A histidine on a helix of this decapod C-type lectin domain-containing protein meets both ends of a 67-residue minibinder, hydrogen-bonding to the backbone of its N-terminal loop and touching side chains near its C-terminus. Two tryptophans, two phenylalanines and an arginine share the site. All structures and binding outcomes here are computed predictions, and none has been measured experimentally.

Target: MNGSSGYLLILVLFVASAGKCQSQDAYQPQYHCPPNFIRLGNSCYYFSTDMNSWHSAHFACRALNSQLAALETLWEDQTLRNYMNKPQFAPLNRWVGGIYNWSRRQWTWGSSASDMSYSGFLTPQFPRSSRWHCLFLSPVINYRWNHDLCTQFMHYLCEAPLIRIPDPNEIVVAVNTNL

Starting binder: KKKARQFSLEEMRELRKAHEKLEKEKAAVLAKDGKSKKGKKEAAKIEEKIDKLFAPHDKAMEEIQEE

A model of the two together, with the target as the first chain:
């Protein structure tokens, strides 16, 4: 009954050919981060090596085509906390984009002026004075949210969106039309 | 777009240093004469100096909030 041996050889060859057909013929969308940004989840983050006031950090992030990070969900907050808790990293205070808006008496994301629906404070917090207070991640309280005078010097965290890598077919068509 | 003033590290360090000095002066006045009318008036004058010290920074923060 040698037909099973011949069929096995034929089946192996067809499977190998089918394997070649399933090799990467279909484009899968790919994303990357800007230089010096790290992808965490669905966003790109720059962990500064320098310290600044919140105001100066705001413009430093904008110079990188980004903004001070807005932590809009528990998942984003937790993802950053887990990353910063890795043992190779020094425990550093880091500015994020939150500012206390005195006319609205609430925390807002300063770069977009949007309200905060998610709060990462352990307990409700608001400043007791008319001085500007800004939001930072505090390693002393396990990178939960805290606030201080915006003039304090801290490291800071910028956020930028993922950059889509163009489909290779789109690139070839554009080059041919220009040539 | 908006030309919110930017501050050098040196400017910010000088602001922080001057603020710390004024807060110490205010605390000393309040510790010595904090319940008296004279001591409260002195503390209020120091607070006015602190307000003036912060005025350029506070304006720049307002400008960021407007954008």
């Amino acid at each position: 009954m040698n037909g099973s041996s011949g069929y096995l050889l034929i089946l192996v060859l067809f499977v190998a050919s089918a394997g070649k057909c399933q090799s990467q013929d279909a484009y899968q969308p790919q994303y990357h981060c800007p230089p010096n940004f790290i992808r965490l989840g669905n966003s790109c983050y720059y962990f500064s090596t320098d310290m600044n006031s919140w105001h100066s950090a705001h413009f430093a992030c904008r110079a990188l085509n980004s903004q001070l990070a807005a932590l809009e969900t528990l998942w984003e907050d937790q993802t950053l906390r887990n990353y910063m808790n890795k043992p190779q990293f020094a425990p550093l205070n880091r500015w994020v984009g939150g500012i206390y808006n005195w006319s609205r008496r609430q925390w807002t994301w300063g770069s977009s002026a949007s309200d905060m629906s998610y709060s990462g404070f352990l307990t409700p917090q608001f400043p007791r004075s008319s001085r500007w207070h800004c939001l930072f991640l505090s390693p002393v309280i396990n990178y939960r949210w805290n606030h201080d005078l915006c003039t304090q010097f801290m490291h800071y965290l910028c956020e930028a969106p993922l950059i889509r890598i163009p489909d290779p077919n789109e690139i070839v068509v554009a080059v041919n039309t220009n040539l | 777009k908006k030309k919110a003033r930017q501050f050098s590290l040196e400017e910010m360090r000088e602001l922080r240093k001057a603020h710390e000095k004024l807060e110490k002066e205010k605390a000393a006045v309040l510790a010595k004469d904090g319940k008296s009318k004279k001591g409260k008036k002195e503390a209020a004058k120091i607070e006015e100096k602190i307000d003036k010290l912060f005025a350029p920074h506070d304006k720049a923060m307002e400008e960021i909030q407007e954008e």

That histidine is the target's H55. The binder's first helix lies against target T151, Q152 and F153, while its second runs from target R131 past W132 to W54, H58 and F59. Each mutant is made from, and compared with, the best design so far, called the template.

The double mutant E47L/M61V is predicted to bind far worse. In the template, E47 forms a salt bridge with target R131, and M61 nestles among target W54, H55, I99, W132 and C150. The mutant cannot be placed reliably; the lost charge, valine's shorter reach or both may be responsible.

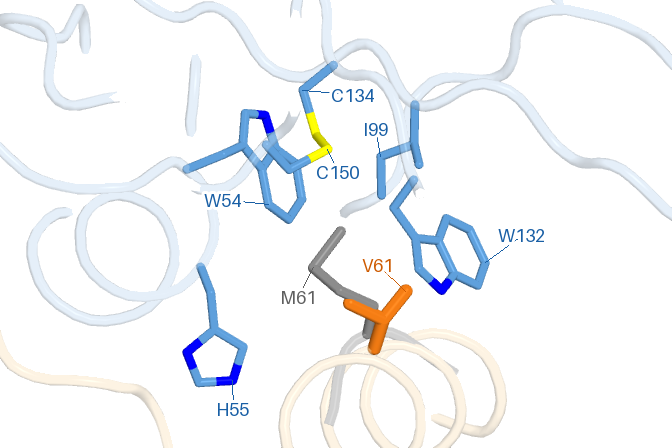
M61V is overlaid on the template's pose, with the old side chain gray, the new one orange and target residues, including W54, H55 and W132, blue. The close-ups each come from a single predicted structure, whose polar contacts are dashed; the description keeps to bonds found in a majority of the models.

With A60S, predicted binding is much weaker. The alanine, on the second helix, rests against target H55. Serine adds only a hydroxyl, yet no dependable complex emerges, and the contacts do not explain so large a loss.

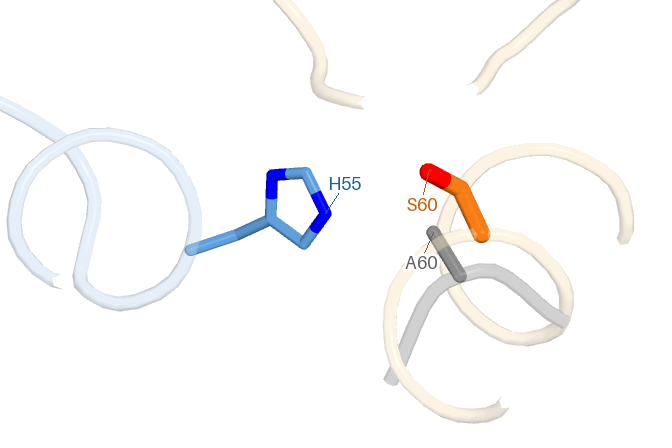
A60S is overlaid on the template's pose beside target H55.

R16K underperforms severely in silico. From the first helix, arginine hydrogen-bonds to target Q152 and lies against F153. Lysine keeps the charge but lacks the flat guanidinium group, which may matter in this template, though the mutant's position is too uncertain to tell.

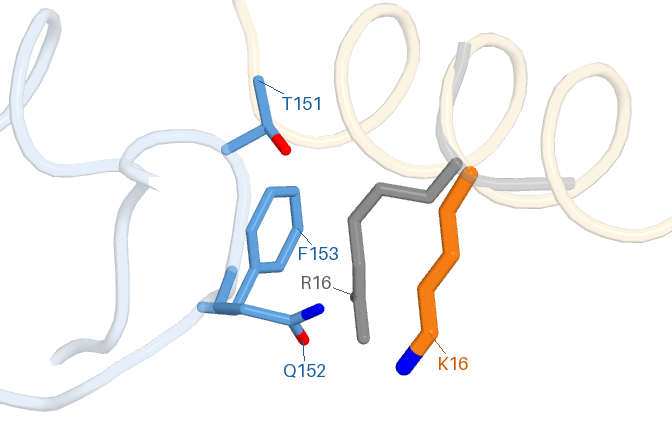
R16K is overlaid on the template's pose near target T151, Q152 and F153.

Combining R13L with D58N is expected to hurt greatly. R13 ordinarily touches target F153, and D58 touches target W132. Each helix loses a charge, and with no trustworthy arrangement for the mutant, neither substitution can be singled out.

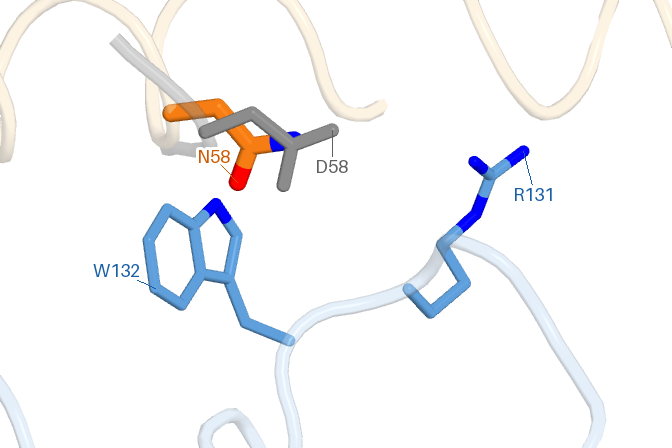
D58N is overlaid on the template's pose near target R131 and W132.

The mutant L9N/D58V is predicted to bind much worse. L9 leans on target F153, whereas the polar asparagine finds no lasting partner. V58 keeps the aspartate's contact with target W132 and adds I99, but the binder now sits differently, so this extra nonpolar contact belongs to a rearranged interface.

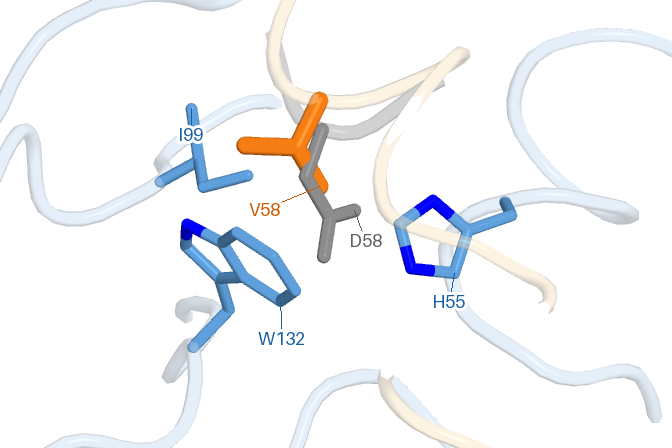
D58V is shown near target H55, I99 and W132, with the template overlaid on the mutant's pose.

D51E weakens predicted binding. The aspartate, on the second helix, pairs with target R131; glutamate gives up that salt bridge and merely grazes target S130. Since the charge is unchanged, the extra methylene probably carries the carboxylate out of position.

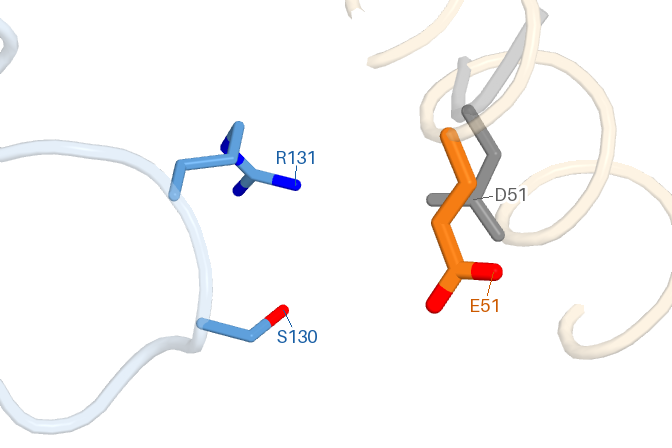
D51E is shown with target S130 and R131.

R5Y with F54M outperforms the starting design in silico and becomes the template. Y5 preserves the loop's hydrogen bond to target H55, which uses the backbone and so needs no particular side chain. M54 only skims target R131 and T151, where phenylalanine packs, and binder L15 loses touch with T151. These thinner contacts do not account for the gain.

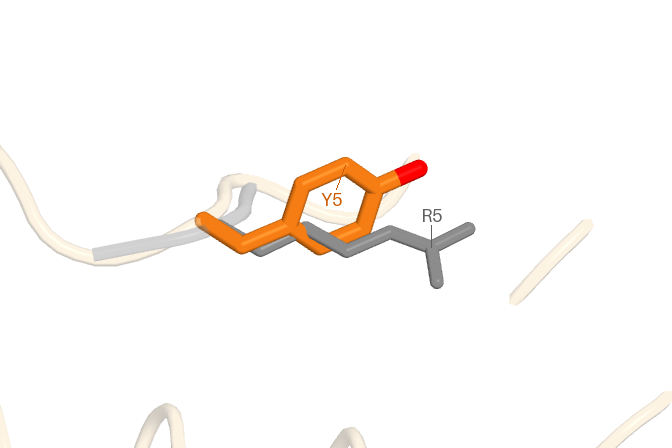
R5Y is shown, with no target residue near enough to draw.

Together, F7T and M12Y are expected to hurt. Y12 retains methionine's contacts with target S53, T151 and F153, but the small T7 loses phenylalanine's hold on target H55. Although binder A60 gains contact with H55, Y5 loses its hydrogen bond there and Q6 leaves target F59. The pattern suggests a loosened loop, without isolating the cause.

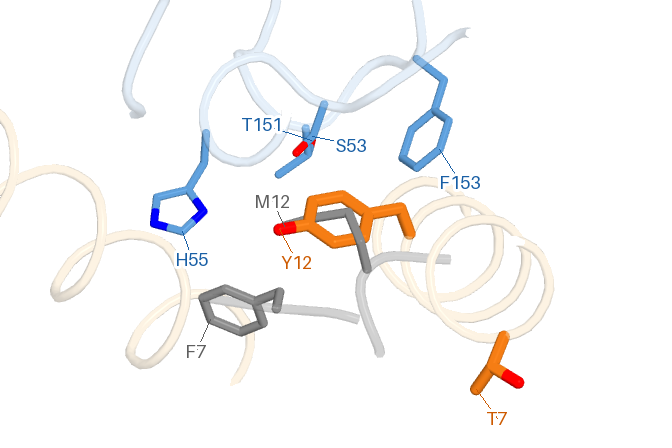
M12Y and F7T are shown with target S53, H55, T151 and F153.

Predicted binding is stronger with H57F, which is carried forward. On the second helix, histidine contacts target T151 alone, while phenylalanine also reaches H55 and C150. The slightly larger, nonpolar ring appears to fill the space between the target's helix and loop more fully.

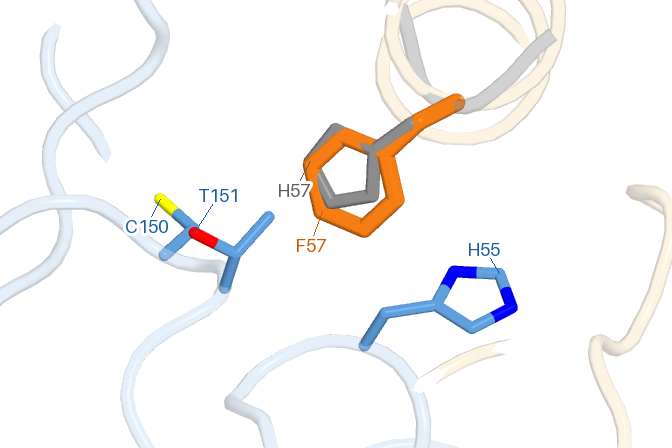
H57F is shown with target H55, C150 and T151.

R16Q/D58V underperforms by a wide margin in silico. In this template, R16 rests on target F153, and D58 both touches target W132 and forms a salt bridge with R131. Valine cannot make that ion pair, a plausible cost, although the mutant has no credible placement to confirm it.

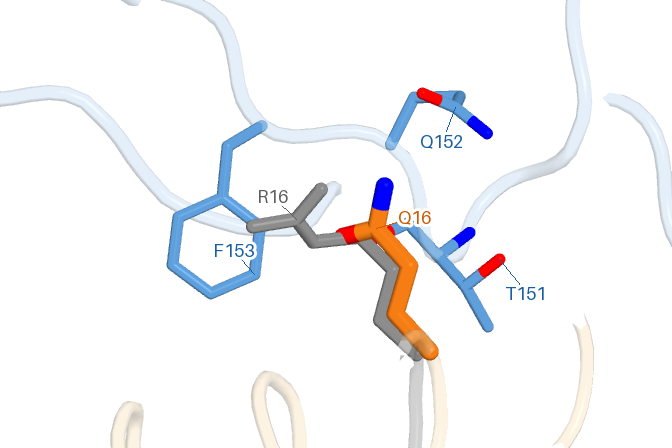
R16Q is overlaid on the template's pose near target T151, Q152 and F153.

The triple mutant F7M/D51I/A60K is predicted to bind far worse. M7 trades the ring's packing against target H55 for a faint touch on S56, I51 forfeits the salt bridge to target R131, and Y5 loses its backbone hydrogen bond. Closer contacts from K60 to target H55 and from Q65 to target N101 apparently cannot compensate.

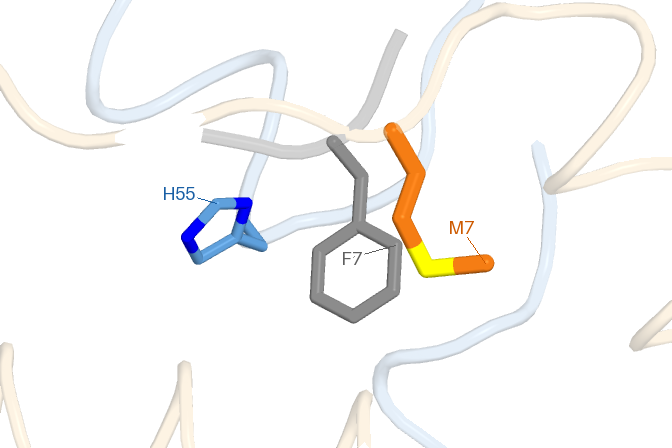
F7M is shown with target H55.

F57W is expected to hurt binding. Tryptophan meets the same target residues as phenylalanine, H55, C150 and T151, and binder D58 even gains a hydrogen bond to target W132. The contacts leave the loss unexplained, though the indole may be too bulky for this space.

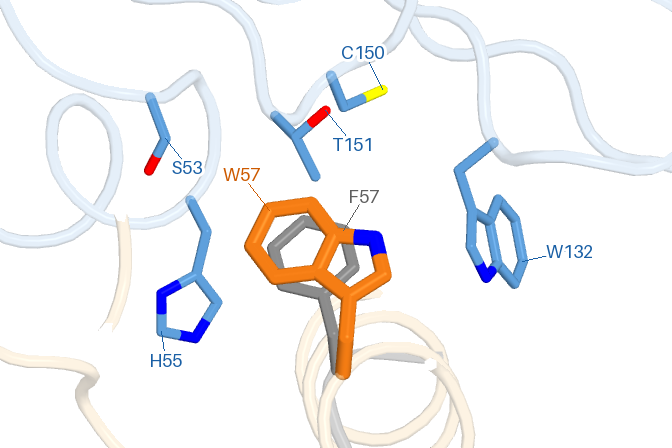
F57W is shown with target S53, H55, W132, C150 and T151.

Q6E/R16K/A60S is predicted to bind better, and all three substitutions enter the template. E6 stays against target F59, K16 adds target Q152 to the existing F153 contact, and S60 turns a glancing touch on target H55 into a hydrogen bond. R16K and A60S are each strongly unfavorable alone in the starting design, so their effect seems to depend on each other, on E6 or on the intervening substitutions.

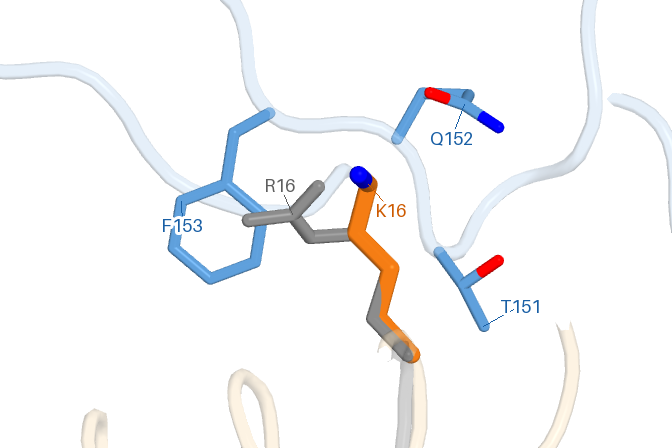
R16K is shown with target T151, Q152 and F153.

Predicted binding is far weaker for D51P/D58G/I64D. Both salt bridges to target R131 are removed, and a charge replaces the isoleucine lying against target W54, H58 and F59. Proline and glycine also tend to destabilize helices. Any of these could explain why no convincing complex is found.

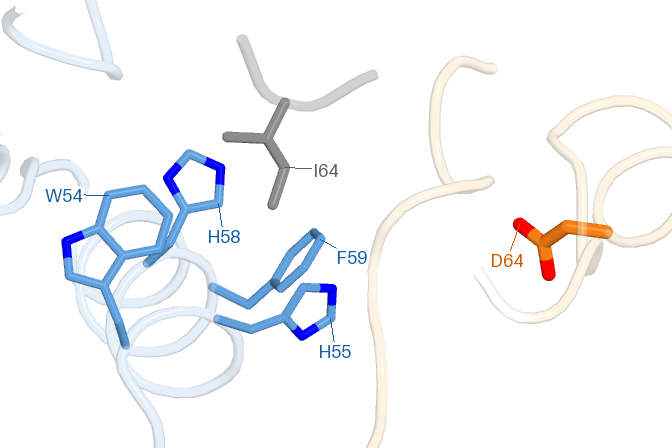
I64D is overlaid on the template's pose near target W54, H55, H58 and F59.

L9M/I50V/E67S performs about as well as the template in silico and is not adopted. M9 keeps target F153 and adds N52, while V50 sits more firmly on target R131 than isoleucine does. S67 barely reaches target S111, giving up glutamate's hydrogen bond to target H58 and salt bridge with R62. The gains and losses may cancel, or each may be small.

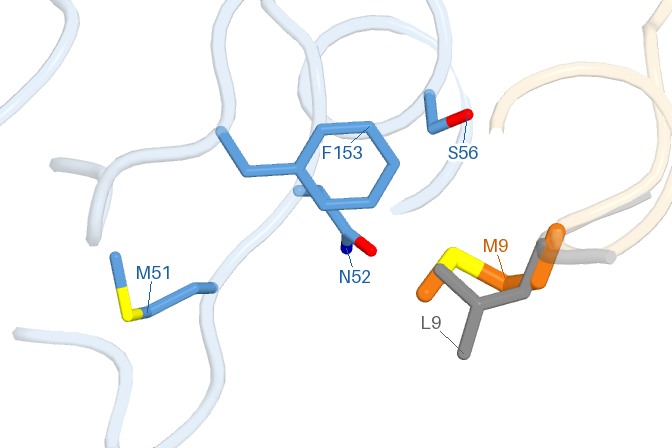
L9M is shown with target M51, N52, S56 and F153.

R13M leaves predicted binding essentially unchanged, and the template keeps arginine. Both side chains lie against target F153, suggesting that this contact relies on a long, flexible chain more than on charge.

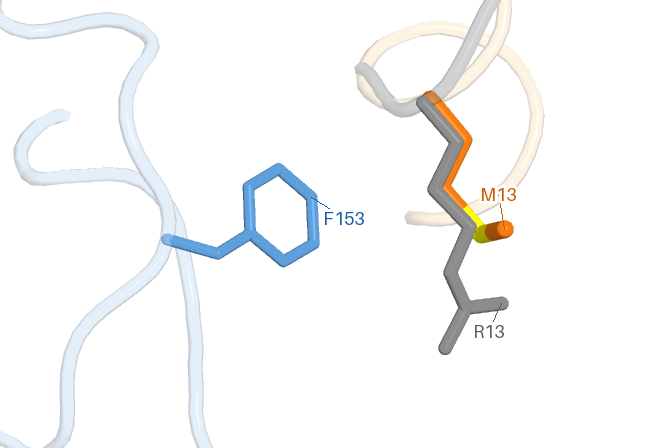
R13M is shown with target F153.

The best design overall carries R5Y, Q6E, R16K, F54M, H57F and A60S. It has a confidently modelled interface and is predicted to bind far better than the starting binder.

Final binder: KKKAYEFSLEEMRELKKAHEKLEKEKAAVLAKDGKSKKGKKEAAKIEEKIDKLMAPFDKSMEEIQEE

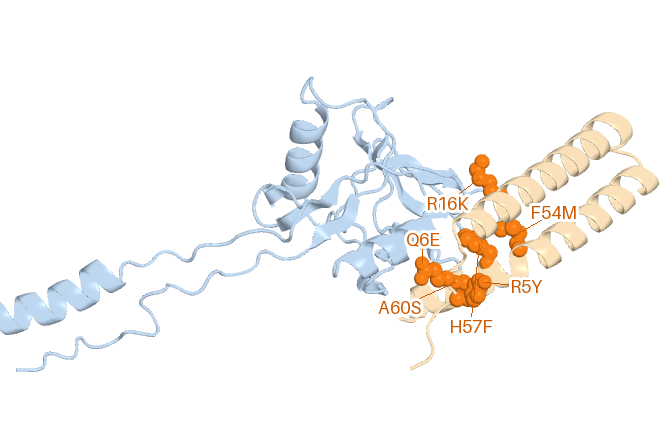
The final complex is shown with the target pale blue, the binder pale orange and the side chains that differ from the start as orange spheres.

The predictions favor a binder that surrounds target H55, with a backbone hydrogen bond from position 5, phenylalanine at 7 and phenylalanine at 57, where it surpasses both histidine and tryptophan. Binder M61 and I64 supply nonpolar bulk beside target W54, while L9, M12 and long side chains at 13 and 16 cover target F153. Aspartates at 51 and 58 pair with target R131. The preference at 51 is shown by a single substitution, whereas those at 7, 58, 61 and 64 are inferred from combined ones.

The same predictions argue against lengthening D51, neutralizing either aspartate, or putting small or polar residues at binder positions 7, 9, 61 and 64. Methionine is tolerated at 13, and the C-terminal glutamate may be dispensable. K16 and S60 are favored only as tested together, alongside E6 in a binder that already carries Y5, M54 and F57.